Scientist: The target is a YopX domain-containing protein from Listeria booriae. Where does the nanobody sit on it?

Colleague: On a site combining a helix, strands and several loops. Nothing here is measured: structures and effects on binding are all computed predictions.

Scientist: The target sequence is: MKTSEYEEIRKNEGDRYEFKYKGFDCKIIRIEPSTNGHLCGYVAIPWESKLHGISIPEIEGKYDIHTHGGITYAEFERDNQYWLGFDCAHAGDLIPTFKYFYNSGETYRDMEYVKKNLMLMVDSIIEVGVR

The starting nanobody is: QVQLVESGGGLVQAGGSLTLSCVASGRTRNVEVIGWFRQAPGKEREFVAAIGLKPVGTNYADSVKGRFTISRDDAKNTVYLQMNSLKPEETAVYYCAAAHSYFLFSLEKRYHYWGQGTQVTVSS

Structure prediction before any mutation:
Amino acid sequence: MKTSEYEEIRKNEGDRYEFKYKGFDCKIIRIEPSTNGHLCGYVAIPWESKLHGISIPEIEGKYDIHTHGGITYAEFERDNQYWLGFDCAHAGDLIPTFKYFYNSGETYRDMEYVKKNLMLMVDSIIEVGVR
Amino acid sequence: QVQLVESGGGLVQAGGSLTLSCVASGRTRNVEVIGWFRQAPGKEREFVAAIGLKPVGTNYADSVKGRFTISRDDAKNTVYLQMNSLKPEETAVYYCAAAHSYFLFSLEKRYHYWGQGTQVTVSS
């Protein structure tokens, strides 16, 4: 991606976006904007959810959770909430600062794309249910 | 959901060679990186090499560049680590691991599926 294109994208969509969807806390974060610049999406998992506190292999072995490219983050954060997330650094994803990865077909995953996939992720988490 | 099985470990004289294999099975469609790590007795597990499956690419720890080669055979769902000019300090349990993304592929915490390991012993 050209530097001017990337700067315009960042100005228009920003590096961080927080929202609630169906009562779930969600956040989108641009990772290392000067050296990477891809977005990651995260959702906080309520204590009552069957997914709370369990590992990525256990989630993937038992449940069908919608993500972009697989769950790549599962951590208790400083707020004592359990967060699940995915990154936009998979095959076919365009990382804005990586000029050497550009073949025809890579796609930049913007804020709108990540938000849509987080909403689908929340819907799938709801379908798993509570304890 | 992903099982990894290492093989090819053993005893080898310093300066010798070994080839390790890692066979992946299960739901491997989201696996984008296979990495090799090693753990010497009393030490932290350290990165050795990784191969991206899409896009294809390889990366090596500085200590093994030029001596180790990572490769893959997609038909067999197998990744190989060719280890040449082995040194006694490379005695360790070698683990293969799988990750869903090539972001931060040298960091152990990015890998969510691990094999049980294979012992490599390099005698002086």
């Amino acid at each position: 991606m050209k530097t001017s294109e990337y700067e315009e994208i960042r100005k228009n969509e920003g590096d961080r976006y927080e929202f609630k969807y169906k009562g779930f806390d969600c956040k989108i974060i641009r990772i290392e904007p000067s050296t990477n610049g891809h977005l990651c999406g995260y959702v906080a998992i309520p204590w009552e959810s069957k997914l709370h506190g369990i590992s990525i292999p256990e989630i993937e072995g038992k449940y069908d959770i919608h993500t972009h490219g697989g769950i790549t983050y599962a951590e208790f954060e400083r707020d004592n909430q359990y967060w699940l997330g995915f990154d936009c650094a998979h095959a076919g994803d365009l990382i804005p600062t990586f000029k050497y990865f550009y073949n025809s077909g890579e796609t930049y995953r913007d804020m709108e794309y990540v938000k849509k996939n987080l909403m689908l992720m929340v819907d799938s988490i709801i379908e798993v249910g509570v304890r | 959901q992903v099982q990894l099985v290492e093989s090819g470990g053993g005893l080898v004289q310093a300066g010798g060679s070994l080839t390790l294999s890692c066979v992946a099975s299960g739901r491997t469609r989201n696996v984008e990186v296979i990495g090799w790590f090693r753990q010497a007795p009393g030490k932290e597990r350290e990165f050795v090499a990784a191969i991206g499956l899409k896009p294809v690419g390889t990366n090596y720890a500085d200590s093994v560049k030029g001596r180790f080669t990572i490769s893959r055979d997609d038909a067999k769902n197998t990744v190989y680590l060719q280890m040449n000019s082995l040194k006694p300090e490379e005695t360790a349990v070698y683990y293969c691991a799988a990750a869903h993304s090539y972001f931060l592929f040298s960091l152990e915490k990015r890998y969510h599926y691990w094999g049980q390991g294979t012992q490599v012993t390099v005698s002086s």

Numbering runs sequentially along each chain, without an antibody scheme. Each design makes replacements in the parent, the best nanobody so far. What does Tyr102→Arg do?

Colleague: Tyr102, in CDR3, rests against target Ala89, His90 and Ile95. The replacement is predicted to be harmless, and the parent stays. Arginine hydrogen-bonds to the target backbone at Ala89 and His90, while binder His100 loses its packing on target Glu60 and Gly70. Gains and losses may cancel.

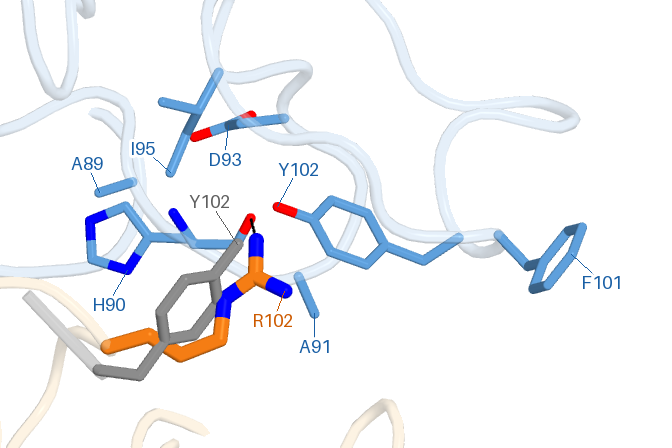
Tyr102→Arg, with the old side chain gray, the new one orange, and target residues including Ala89, His90 and Ile95 blue. The close-ups each come from a single predicted structure, whose polar contacts are dashed; the discussion ignores those that don't recur across predictions.

Scientist: What about Glu32→Asp + Phe103→Tyr?

Colleague: In CDR1, Glu32 hydrogen-bonds to target His90 and the Ala91 backbone. In CDR3, Phe103 lies against target Ile31, Asn36 and His38. The modelled interface improves greatly, making this the parent. Both positions keep their contacts, Tyr103 adds a hydrogen bond to the target's Glu32, and binder Tyr102 reaches target Ala91. The new hydroxyl plausibly helps, though the replacements' effects cannot be separated.

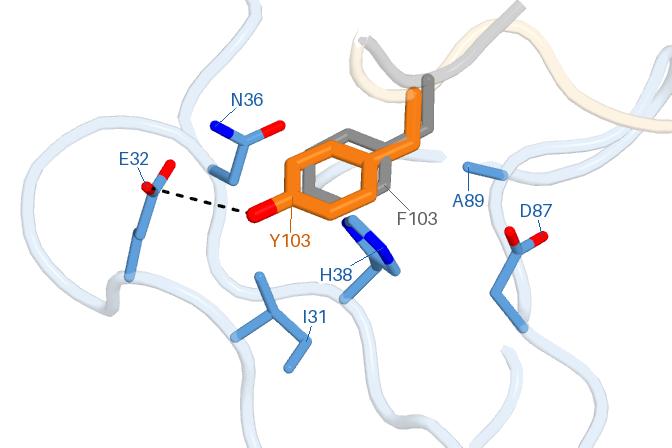
Phe103→Tyr beside target Ile31, Glu32, Asn36 and His38.

Scientist: And Tyr103→His?

Colleague: Tyr103 touches target Ile31, Glu32, Asn36 and His38. Histidine gives a poorer predicted binder. It keeps the hydrogen bond to target Glu32 but loses Asn36, suggesting that the smaller ring covers this patch less well.

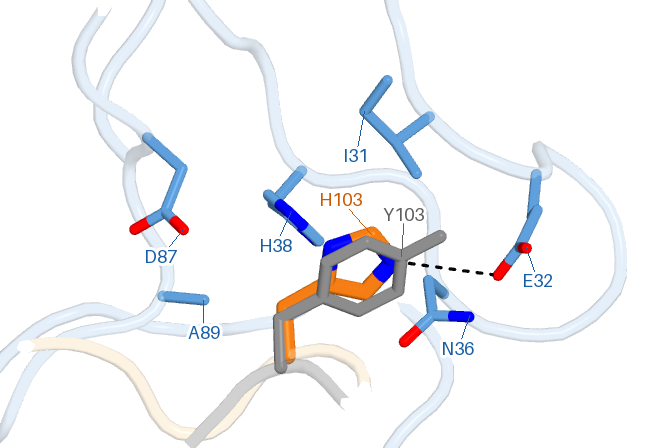
Tyr103→His with target Ile31, Glu32, Asn36 and His38.

Scientist: How does Tyr103→Leu + Arg110→Trp fare?

Colleague: Tyr103 covers that same patch, while CDR3's Arg110 forms a salt bridge with target Asp87 and a hydrogen bond to the Thr72 backbone. This design comes out far behind in the prediction. Leucine lies against target His38, Ala89 and Phe98, and tryptophan only grazes Thr72. Losing polar bonds at both positions probably contributes.

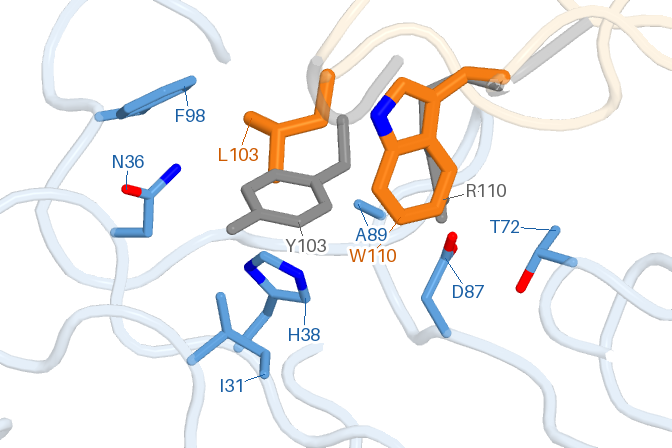
Tyr103→Leu + Arg110→Trp among target His38, Thr72, Asp87, Ala89 and Phe98.

Scientist: What happens with Gly52→Leu + Tyr102→Arg?

Colleague: Gly52, in CDR2, has no consistent target contact. Tyr102 touches target His90 and Ala91 and pairs backbones with Ala89. The combination is predicted to be helpful and becomes the parent. Arg102 adds hydrogen bonds to the target backbone at Ala89, His90 and Asp93, plus a salt bridge to Glu106. Leu52 makes no lasting contact, but since arginine alone is neutral in the starting design, an indirect contribution from leucine is possible.

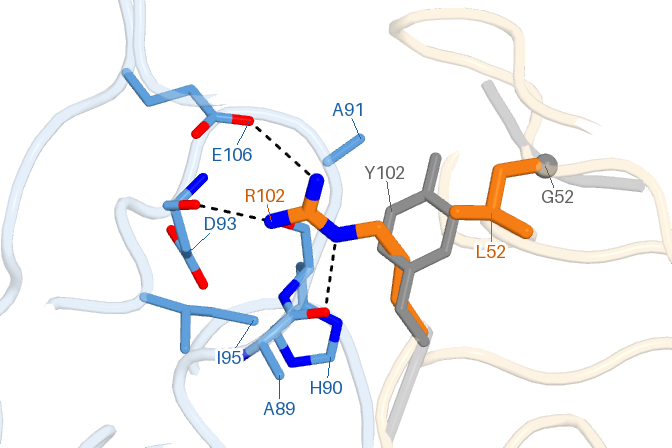
Gly52→Leu + Tyr102→Arg with target Ala89, His90, Asp93 and Glu106.

Scientist: And Lys54→Met + Tyr113→Val?

Colleague: CDR2's Lys54 brushes target Ala91 and Gly92. CDR3's Tyr113 rests on Pro57 and hydrogen-bonds to Glu60, both in the target's helix. The modelled interface deteriorates sharply, and the nanobody cannot be placed reliably. Losing tyrosine's hold on the helix is a plausible cause, though methionine may contribute.

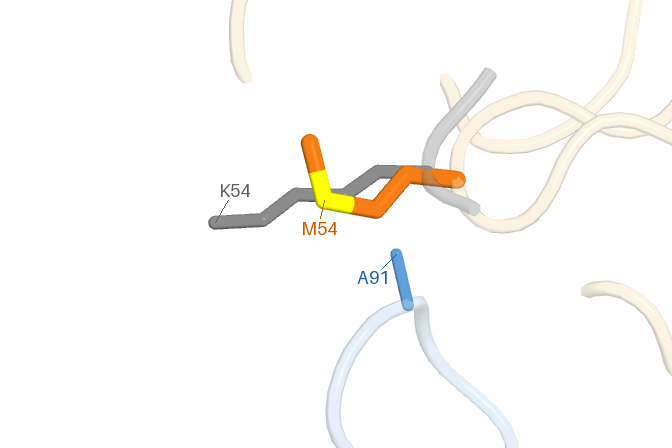
Lys54→Met near target Ala91.

Scientist: What about Lys54→Tyr + Tyr103→Glu?

Colleague: Lys54 makes those same light contacts, and Tyr103 covers its patch, bonding to target Glu32. This is a much poorer predicted binder. Tyr54 meets target Ala91, while Glu103 has only a hydrogen bond to target Asn36. Binder Arg110 also loses its bond to target Thr72. Removing the ring and putting negative charge near target Glu32 and Asp87 may both hurt.

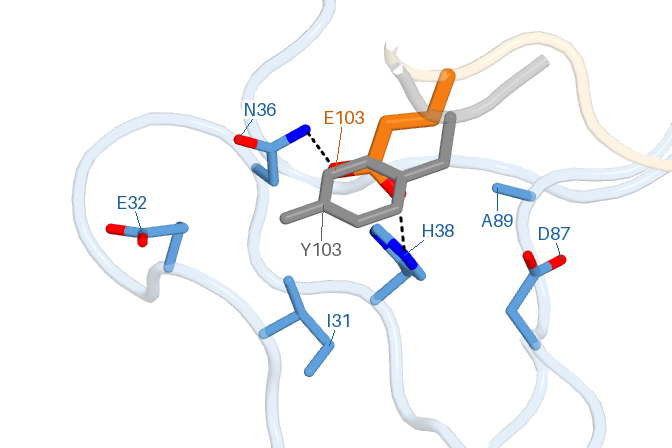
Tyr103→Glu with target Glu32, Asn36, His38 and Asp87.

Scientist: What does Arg110→Leu do?

Colleague: Arg110 links target Asp87 and the Thr72 backbone. Its replacement is predicted to be very harmful. Leucine finds no stable partner, so the arginine's charge and reach appear important.

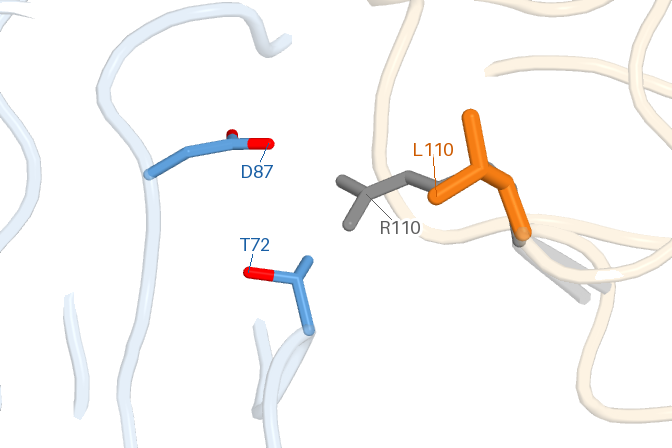
Arg110→Leu beside target Thr72 and Asp87.

Scientist: And Arg102→Ala?

Colleague: Arg102 bonds to the target's loop backbone and pairs with Glu106. The design comes out about level in the prediction, so the parent stays. Alanine merely skims target Ala89, suggesting that arginine's elaborate contacts bring little net benefit.

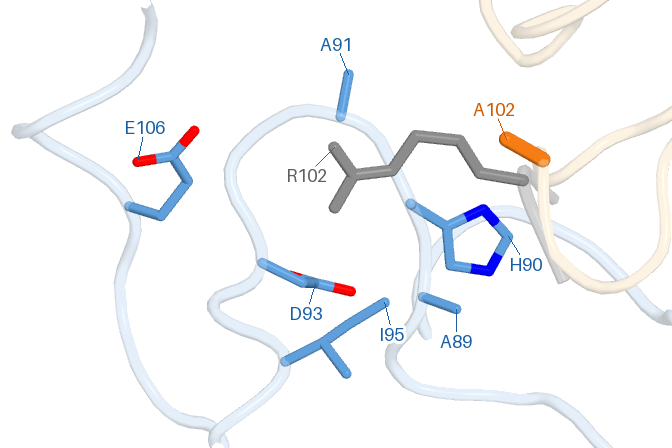
Arg102→Ala with target Ala89, His90, Asp93 and Glu106.

Scientist: How about Tyr113→Arg?

Colleague: Tyr113 holds target Pro57 and Glu60. The design falls far behind in the prediction, with no trustworthy placement. Although arginine could in principle pair with that glutamate, it apparently cannot substitute for a ring lying against proline.

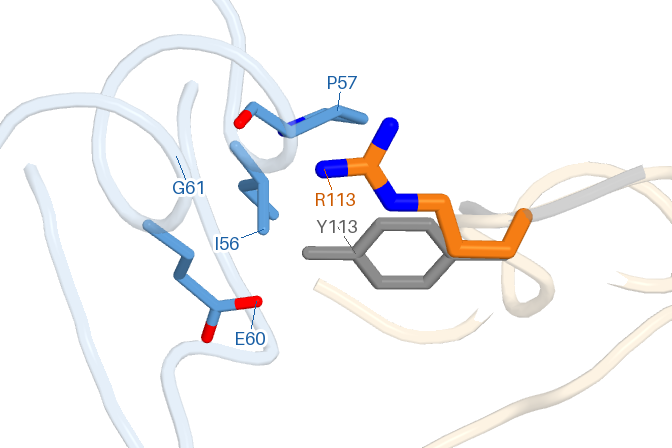
Tyr113→Arg, laid onto the earlier design's pose, with target Ile56, Pro57, Glu60 and Gly61.

Scientist: What happens with Arg102→Tyr + Tyr103→Phe?

Colleague: Arg102 engages the target's loop and Glu106, and Tyr103 bonds to target Glu32. The modelled interface deteriorates. Both new rings pack against the target, but the links to those glutamates disappear, as does binder Asp32's bond to target Ala91. Given the tolerance at position 102, the missing hydroxyl at 103 is the likelier cause, though it is not isolated.

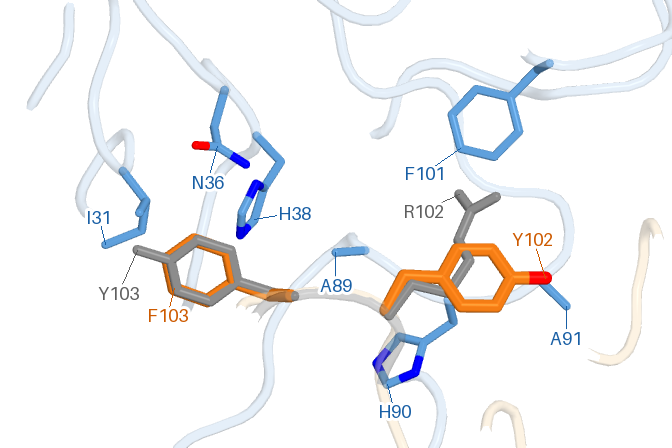
Arg102→Tyr + Tyr103→Phe among target Ile31, Asn36, His38, Ala89 and His90.

Scientist: And Arg110→Leu + His112→Asp?

Colleague: Arg110 pairs with target Asp87, while CDR3's His112 leans on target Ile56 and Pro57. The result is a far poorer predicted binder, with no dependable pose. Leu110 is very harmful in the prediction even alone, so aspartate's effect is unclear.

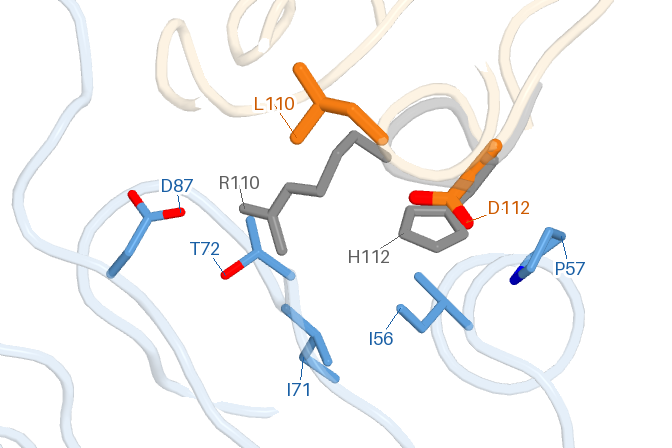
Arg110→Leu + His112→Asp with target Ile56, Pro57, Thr72 and Asp87.

Scientist: What about Ser101→Arg?

Colleague: Ser101, in CDR3, hydrogen-bonds to target Asp87. The replacement is predicted to be severely harmful, leaving the nanobody's position uncertain. Despite its complementary charge, arginine is probably too large for serine's space.

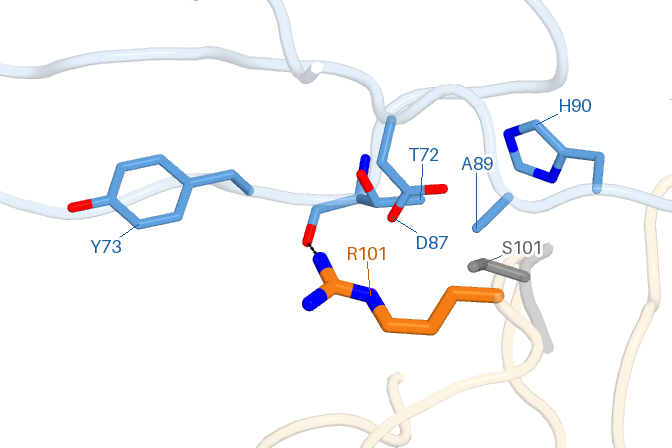
Ser101→Arg near target Thr72, Asp87, Ala89 and His90.

Scientist: How does Arg102→Phe fare?

Colleague: Arg102 contacts target Ala89, His90, Asp93 and Glu106. Predicted binding is essentially unchanged, and the parent stays. Phenylalanine keeps the backbone pairing with target Ala89 and rests against it and His90, while binder Ser101 regains a bond to that alanine's backbone. Side-chain identity again seems to matter little here.

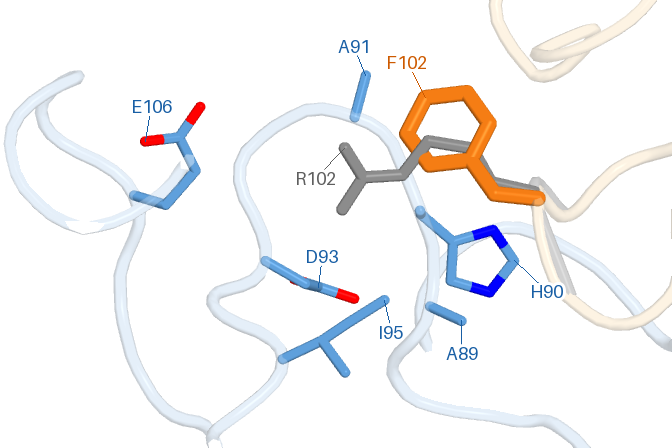
Arg102→Phe with target Ala89, His90, Asp93 and Glu106.

Scientist: And His100→Phe?

Colleague: His100, in CDR3, hydrogen-bonds to target Glu60 and touches Gly70. This design comes out behind in the prediction. Phenylalanine still touches target Glu60 and bonds through its backbone to His90, but loses the Glu60 hydrogen bond and the Gly70 contact. A polar ring seems to suit this spot.

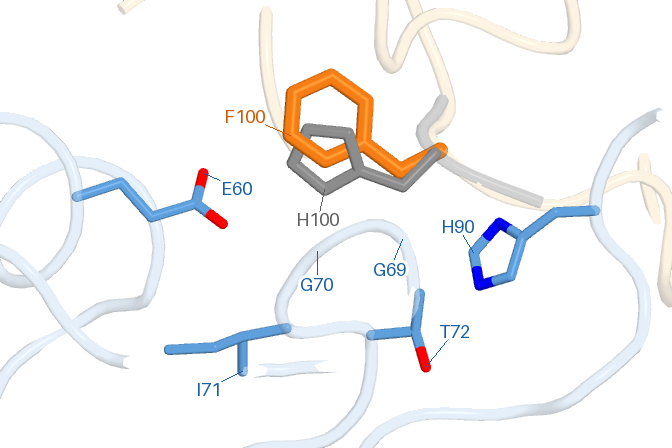
His100→Phe beside target Glu60, Gly70 and His90.

Scientist: What does Pro55→Ala do?

Colleague: Pro55, in CDR2, only grazes target Glu106. The modelled interface improves, and this becomes the parent. Alanine has no persistent target contact. Elsewhere, binder Arg27 and Ser101 gain hydrogen bonds to the target backbone at Glu60 and Ala89 respectively, while binder Asp32 and Arg102 lose some bonds. These mixed changes do not clearly explain the gain.

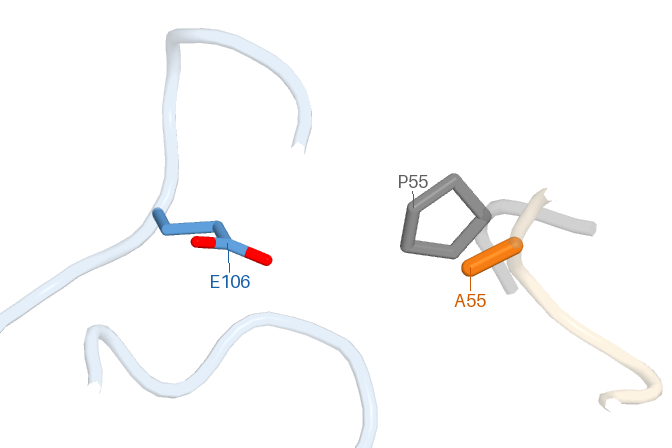
Pro55→Ala near target Glu106.

Scientist: What about Tyr103→Phe + Tyr113→Arg?

Colleague: Tyr103 lies against target Ile31, Asn36 and His38, and Tyr113 holds target Pro57 and Glu60. The modelled interface deteriorates greatly, with no reliable pose to inspect. Arg113 does likewise alone, so it could account for the loss.

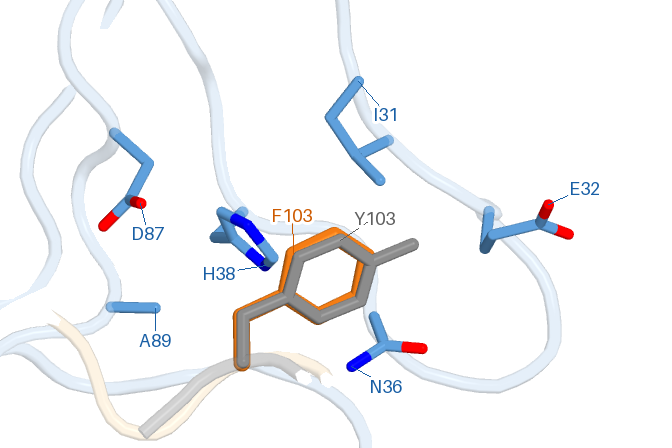
Tyr103→Phe with target Ile31, Glu32, Asn36 and His38.

Scientist: Which design is best overall?

Colleague: The one carrying Glu32→Asp + Gly52→Leu + Pro55→Ala + Tyr102→Arg + Phe103→Tyr. It is a far better predicted binder than the start, with a confidently modelled interface.

Its sequence is: QVQLVESGGGLVQAGGSLTLSCVASGRTRNVDVIGWFRQAPGKEREFVAAILLKAVGTNYADSVKGRFTISRDDAKNTVYLQMNSLKPEETAVYYCAAAHSRYLFSLEKRYHYWGQGTQVTVSS

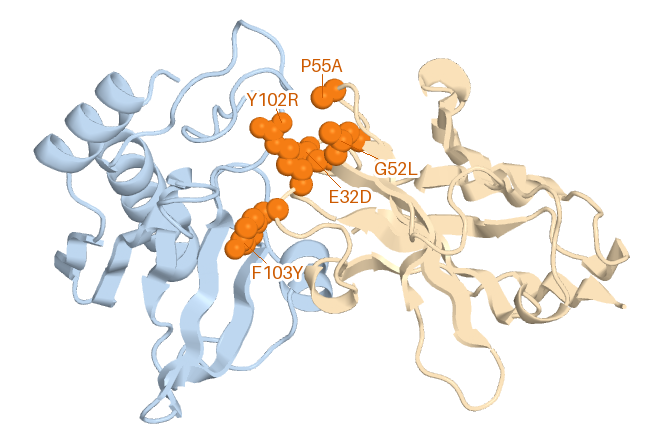
The whole final complex, with the target pale blue, the binder pale orange, and side chains that differ from the start as orange spheres.

Scientist: So what does this target want from a binder?

Colleague: The predictions favor a CDR3 that meets the target's acidic residues with well-fitting partners. Target Asp87 takes a small serine at binder position 101 and a long, positive arginine at 110. On the helix, target Glu60 takes hydrogen bonds from binder His100 and Tyr113, whose ring also covers target Pro57. The target's Ile31, Asn36 and His38 patch favors a large aromatic at 103, preferably tyrosine, although its bond to target Glu32 is absent from the final model.

Binder position 102 accepts arginine, alanine or an aromatic. Asp32, against target His90, and Leu52 belong to the favored combination without individual proof, while Ala55 is predicted to help, probably indirectly. The predictions argue against bulk at 101, smaller or acidic side chains at 103, hydrophobic replacements at 100 or 110, and giving up the tyrosine at 113. A nearby acidic residue on the target is not reason enough to introduce arginine.